# Reshaping a minibinder against a HIT family protein

The surface this binder covers on its target, a HIT family protein from Ktedonobacterales, combines exposed aromatic side chains, a cluster of histidines and loops rich in charge. The binder, a 92-residue miniprotein, meets it mainly with four strands.

Target sequence: MECLTCLNLSGERRISPGPYIYQGESWVVDHAYPTSHPGWLVILPRRHIEALHELSKEEFQELAEIEYKLVQAMHTDPAVQKEYMMCFAEGQGFHHVHIHVVPKPANLPEHLKGPRIFELLKVEGEQALSAEALTAFCEEFTRKLQAVR

Starting binder: GLTADEIKDLMRDDEEFRELMEDIAEEYGDDDLEVTMTATKNEANNYWVVKVFVYDEDDNLIFVGMYFYDLDDDGDFEPIWQAHFDGDDFYF

Co-folded model of the target and the binder:
């Protein structure tokens, strides 16, 4: 089977029921799914790379611009206190790089700080954002993103 | 159709997944890893997403993996992404 992230990026097999948030030259921003945490973003390189050192200088420069804009857009929501930006490219045979950008609300329980933030992805059924809620978030976030200087 | 519990059982029995869990246990030197899973069906695209959370004996989260299972295919789990942690509390 081809890389599922590549199929997601081509639109052939979407992971999220919502629209892409950003589609640039070398990068796509998508919303994590399934999740209960609105604004959990993933930055995905269009090229199938499996480690950050495989990125070109130009790809890193574009990434920096995207990260800046995502953080600025994310903080237009006053409930967002801070954010995590995380990439875990471990081991042989691990897959298409995912850079997670996760908004951290001021009321985030202390036990969820750090790596435990990933427990916000521990959802099934009705705990996950609906397709409608996710689409509404992504469309609004895209507007915020496009407004960033 | 398969249930969430049945998908989780298929994941537990998957050869590549079992090898991965053995590698994690060997790396951390801990045979008492706690594994929990979630399974979510994407009805529109007819596939399952399984997420795996692994904890050490001190209840530290040491691994998270997200996997794809295609209902129209013969049952291979494909990793989407994975994250390994050092097992200690995260501090700033």
């Amino acid at each position: 089977m081809e890389c599922l992230t590549c199929l997601n990026l081509s639109g052939e097999r979407r992971i999220s029921p919502g629209p892409y948030i950003y589609q640039g030259e070398s990068w796509v921003v998508d919303h994590a799914y399934p999740t209960s945490h609105p604004g959990w973003l993933v930055i995905l390189p269009r090229r199938h790379i499996e480690a950050l050192h495989e990125l070109s200088k130009e790809e890193f420069q574009e990434l920096a611009e995207i990260e800046y804009k995502l953080v600025q857009a994310m903080h237009t929501d006053p409930a967002v206190q801070k954010e995590y930006m995380m990439c875990f490219a471990e081991g042989q045979g691990f897959h298409h790089v995912h850079i997670h950008v996760v908004p951290k609300p001021a009321n985030l329980p202390e036990h969820l700080k750090g790596p435990r933030i990933f427990e916000l992805l521990k959802v099934e059924g009705e705990q996950a954002l609906s397709a409608e809620a996710l689409t509404a978030f992504c469309e609004e976030f895209t507007r915020k993103l496009q407004a960033v200087r | 159709g398969l249930t969430a519990d049945e998908i989780k059982d298929l994941m537990r029995d998957d050869e590549e997944f079992r090898e991965l869990m053995e590698d994690i246990a060997e790396e951390y030197g801990d045979d008492d890893l706690e594994v929990t899973m979630t399974a979510t069906k994407n009805e529109a695209n007819n596939y399952w997403v399984v997420k795996v959370f692994v904890y050490d004996e001190d209840d530290n989260l040491i691994f998270v993996g997200m996997y794809f299972y295609d209902l129209d295919d013969d049952g291979d789990f494909e990793p989407i992404w994975q994250a390994h942690f050092d097992g200690d509390d995260f501090y700033f």

The binder's fourth strand lies against the target's F88, H98, H100 and F118. Its first two strands meet the target's P34 and the stretch from E119 to E124, while its acidic residues pair with the target's R13 and R116. All structures and changes in binding described here are computed predictions, and none has been checked by experiment. Each trial makes one mutation in the running best, which at first is the starting binder.

1. V49K, in the binder's second strand, is expected to hurt badly. The valine rests against the target's P34, a small nonpolar pairing. With lysine there, the complex cannot be modelled reliably, so the new contacts are unknown. Pressing a long, charged side chain against a proline ring is a plausible cause.

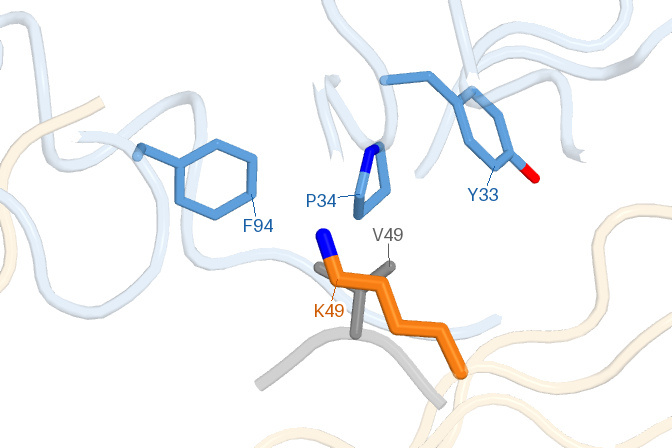
V49K near the target's Y33, P34 and F94, with the old side chain gray, the new one orange and target residues blue, as in all the close-ups. Throughout, dashed lines are the polar contacts of just the one model drawn; the discussion ignores those that don't recur across predictions.

2. I80V, in the fourth strand, is computed to be favorable. Isoleucine leans on the target's I15, whereas valine, one carbon smaller, only grazes T5, I15, H96 and H98. Elsewhere, the binder's N42 gains a hydrogen bond to the backbone of target R14, and its N45 settles against target R13. Trimming the side chain may let this edge of the binder seat better. I80V is carried forward.

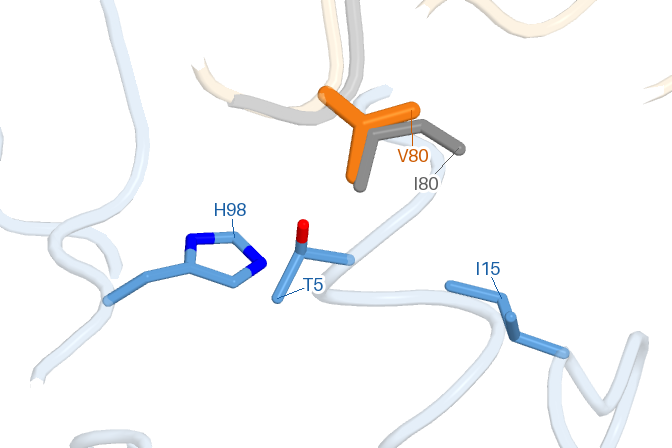
I80V with the target's T5, I15 and H98.

3. Next door, W81I is far inferior by the score. The tryptophan spans the target's H98, H100, F118 and L121. Isoleucine instead touches target L4 as the binder moves, and the hydrogen bonds from binder N42 and N45 to the target's R13–R14 loop break. Being hydrophobic is apparently not enough to replace the broad indole ring.

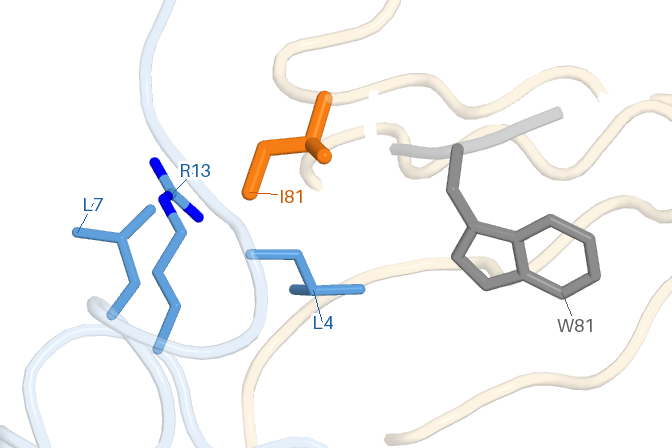
W81I with the target's L4, L7 and R13, the old binder laid onto the new pose.

4. W81T is also expected to hurt greatly. The small, polar threonine finds no lasting partner on the target. The binder repositions, gaining hydrogen bonds to the backbone of target V123 and G125 but giving up contacts at R13 and R14. Both replacements suggest that the tryptophan holds the binder in register.

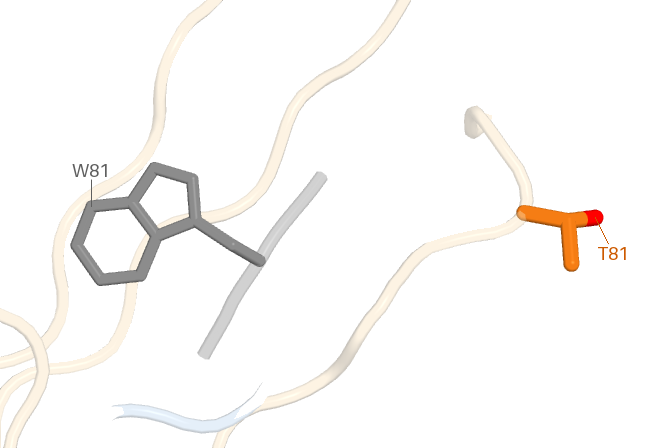
W81T, with the old binder laid onto the new pose and no target residue close enough to draw.

5. V80E is computed to be strongly unfavorable. Valine's light contacts around the target's I15 and histidines give way to a glancing touch on R13, with no salt bridge. The binder is displaced, and its K51 loses a hydrogen bond to the backbone of target P34. A carboxylate probably costs too much to shield from water in valine's place.

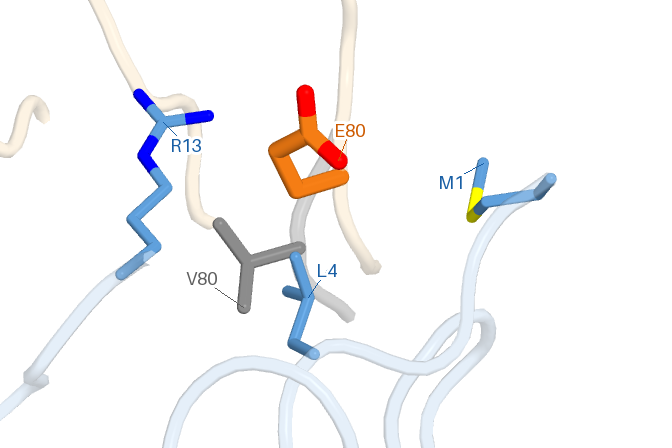
V80E with the target's M1, L4 and R13, the old binder laid onto the new pose.

6. V64W, in the third strand, leaves the score about level. Valine sits against the target's F118, but tryptophan makes no consistent contact. The binder adopts a different placement, picking up the target's Y33 and P17 while losing contacts at K122 and R14. These gains and losses may cancel. Valine stays.

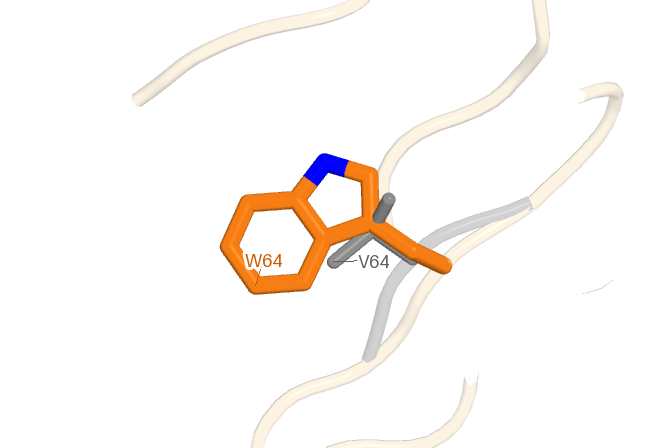
V64W, with the old binder laid onto the new pose and no target residue near enough to show.

7. Y55V, in the second strand, is expected to hurt substantially. Tyrosine lies along the target's E119 and hydrogen-bonds to both E119 and K122. Valine, much shorter and without a hydroxyl, only brushes E119. More distant contacts with target R13, R14 and E90 also go. This charged patch seems to call for both reach and a polar tip.

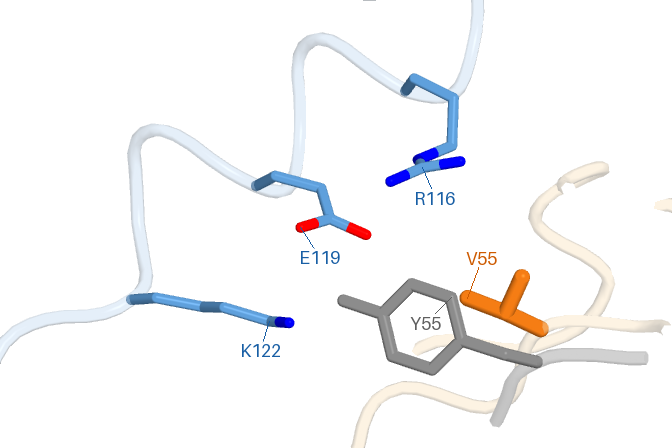
Y55V with the target's R116, E119 and K122.

8. The computed effect of F90Y, in a loop near the binder's C terminus, is roughly neutral. Either ring rests on the target's P115, a common pairing of aromatic and proline. The added hydroxyl finds no partner and appears to cost little, and phenylalanine is retained.

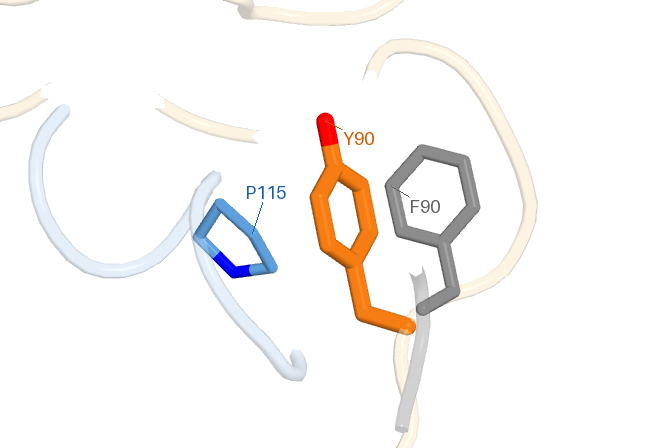
F90Y with the target's P115.

9. A83S, in the fourth strand, comes out markedly inferior by the score. Alanine and serine both touch the target's F88. Elsewhere, binder F92 gains contact with target G114 and P115, and binder E78 loses target M1. These changes do not readily explain so large a drop, though a hydroxyl may be poorly satisfied against a phenyl ring.

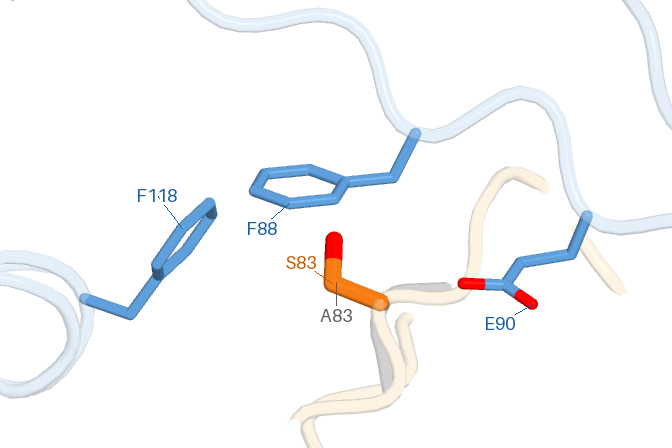
A83S with the target's F88, E90 and F118.

10. N45E, in the loop before the second strand, is expected to help. Like asparagine, glutamate lies against the target's R13 and hydrogen-bonds to it through the binder's backbone. Asparagine's bond to the backbone of target R14 is lost, but binder N46 gains a backbone hydrogen bond to R13. A negative charge probably suits these neighboring arginines, although E45 forms no salt bridge in the model. The running best is now N45E/I80V.

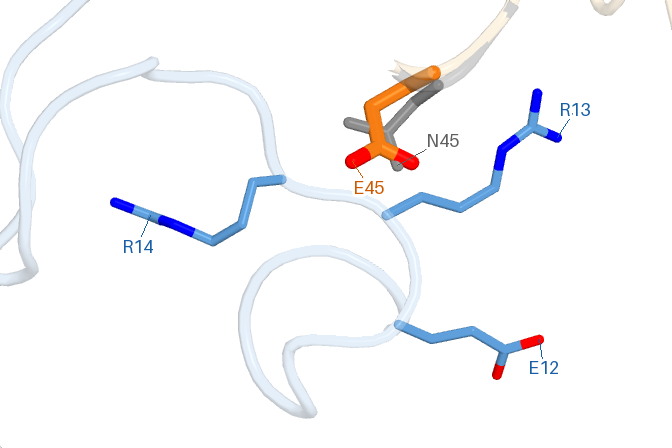
N45E with the target's E12, R13 and R14.

11. F53W, in the second strand, is computed to be highly unfavorable. Phenylalanine lies against the target's K122, and tryptophan reaches L121 as well. But the binder moves, its T38 losing target E124 and its E45 losing target R13. The larger ring may gain its local contact by pushing the rest of the interface out of line.

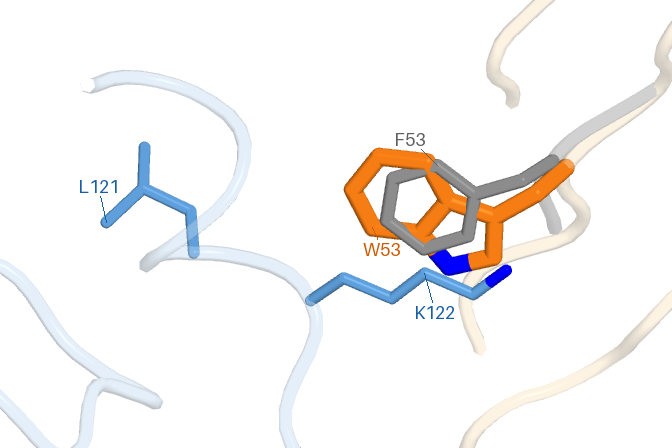
F53W with the target's L121 and K122, the old binder laid onto the new pose.

12. By the score, P79E in the fourth strand is much inferior. Proline just skims the target's H95, and glutamate holds on to nothing. Binder N46 loses its bond to target R13, and binder Y47 comes away from target L4. With so little direct contact at stake, proline's contribution may be the way its ring constrains the backbone.

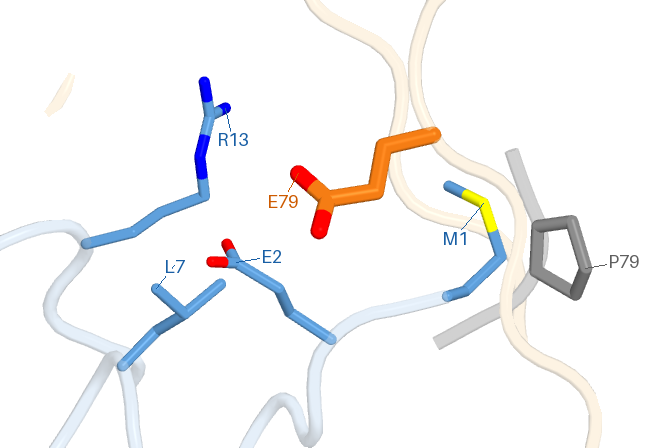
P79E with the target's M1, E2, L7 and R13, the old binder laid onto the new pose.

13. P79F is likewise expected to hurt considerably. Phenylalanine makes fuller contact with the target's H95 than proline does, yet the bond from binder N46 to target R13 again disappears. That a charged and an aromatic replacement share this loss supports the idea that proline shapes the binder here.

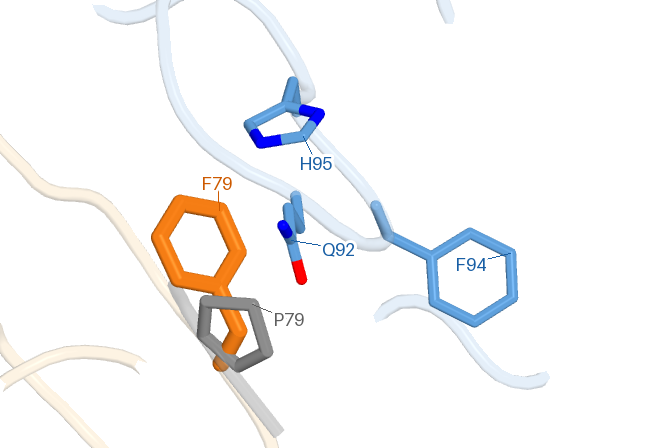
P79F with the target's Q92, F94 and H95.

14. F53V is computed to be very unfavorable. It removes the ring that lies against the target's K122, and the variant yields no trustworthy placement to inspect. With both a larger and a smaller residue faring poorly, phenylalanine's size and flat face seem well matched to the nonpolar stem of that lysine.

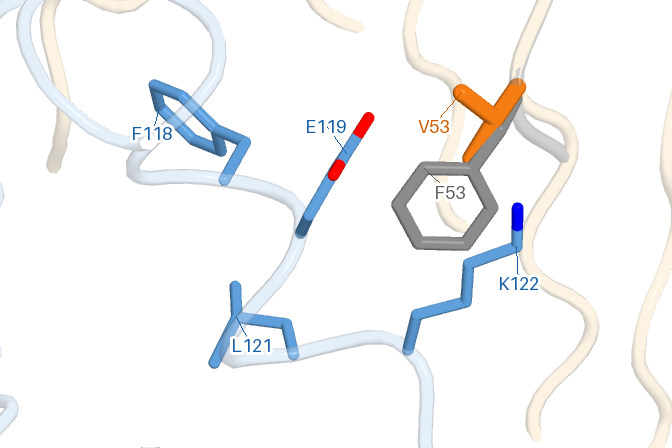
F53V with the target's F118, E119, L121 and K122, the variant laid onto the earlier design's pose.

15. V80H scores as far inferior to the running best. Valine at this stage lightly touches the target's L4, T5, H95, H96 and H98, while the histidine variant's position is too uncertain to read. Taken with isoleucine and glutamate, this points to a confined spot that prefers something small and nonpolar.

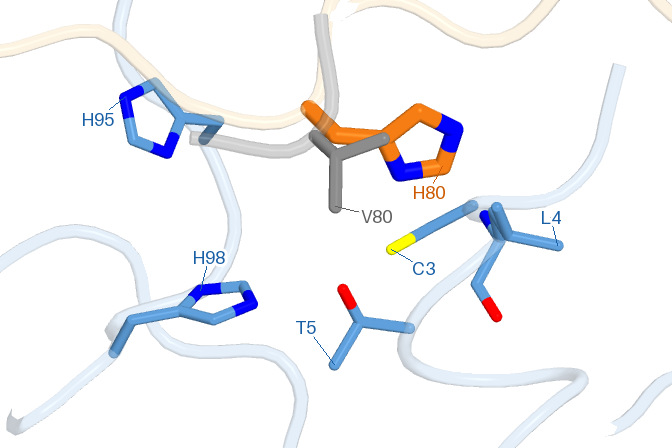
V80H with the target's L4, T5, H95 and H98, the variant laid onto the earlier design's pose.

16. M66F, in the third strand, is expected to hurt a great deal. Methionine makes only faint contact with the target's I15 and Y33, while phenylalanine meets L121 instead. Binder F68 gains target I15, but binder N46 and Y47 lose target R13 and L4, respectively. A rigid ring may fit less easily here than a flexible chain.

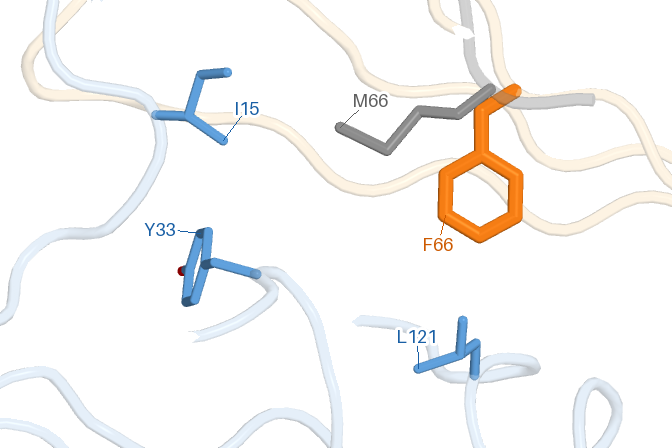
M66F with the target's I15, Y33 and L121.

17. F85Y, in the fourth strand, is computed to be sharply unfavorable. Phenylalanine nestles among the target's F88, P115 and F118, and adding a hydroxyl leaves no dependable model of the complex. The same substitution is tolerated at binder position 90, but these more enclosed, nonpolar surroundings may offer the hydroxyl neither room nor a partner.

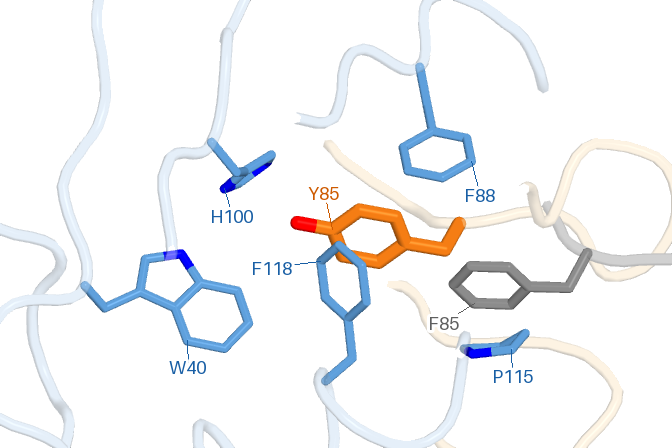
F85Y with the target's F88, H100, P115 and F118, the variant laid onto the earlier design's pose.

18. Y47K, in the second strand, is inferior by the score. Tyrosine rests on the target's L4 and hydrogen-bonds to the backbone of R14. Lysine gives up both and brings a positive charge close to target R13, which binder E45 then releases. New bonds to the backbone of target V123 and G125 do not appear to offset the likely repulsion.

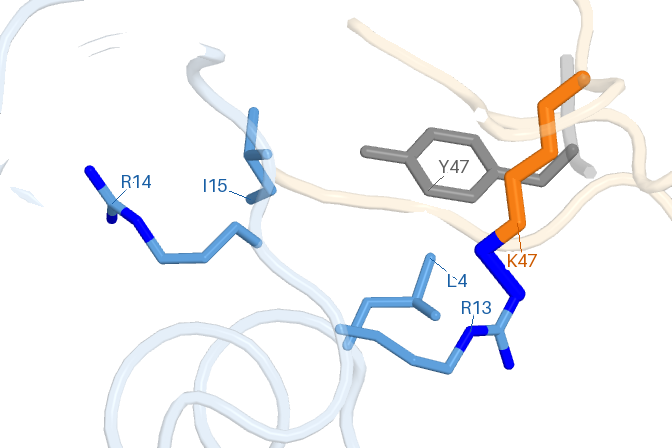
Y47K with the target's L4, R13, R14 and I15.

The best design overall is N45E/I80V. It is far superior to the starting binder by the score, and its interface is predicted with confidence.

Final binder: GLTADEIKDLMRDDEEFRELMEDIAEEYGDDDLEVTMTATKNEAENYWVVKVFVYDEDDNLIFVGMYFYDLDDDGDFEPVWQAHFDGDDFYF

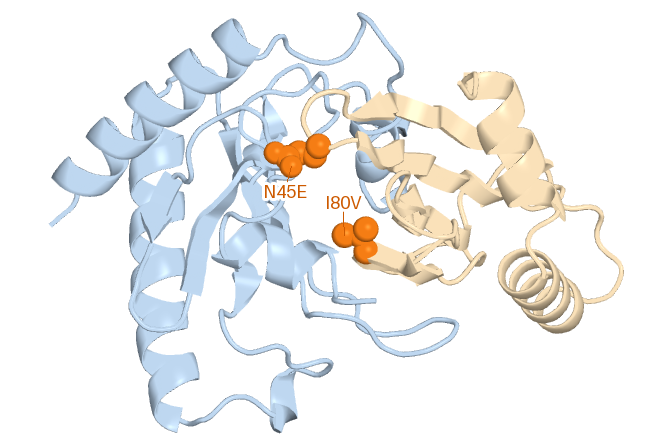
The final complex, with the target pale blue, the binder pale orange and the side chains that differ from the start shown as orange spheres.

The predictions favor a closely fitted core along the binder's fourth strand. That means W81 across the target's H98, H100, F118 and L121, F85 among its F88, P115 and F118, and a small, nonpolar A83 against its F88. Beside these, binder position 80 does best with valine, and position 79 with proline. In the second strand, they favor V49 on target P34, F53 along target K122, and Y55 hydrogen-bonding to target E119 and K122. Near the target's R13 and R14, the preference is for an acidic residue at binder position 45 and tyrosine at 47. Positions 64 and 90 tolerate the one change tried at each.

The models argue against shrinking the binder's aromatic residues at 53, 55 and 81, adding polar groups at 49, 80, 83 or 85, and placing a positive charge beside target R13. Bigger rings at binder positions 53, 66 and 79 are also disfavored: each makes a fuller local contact, but at the apparent expense of the binder's hold on R13.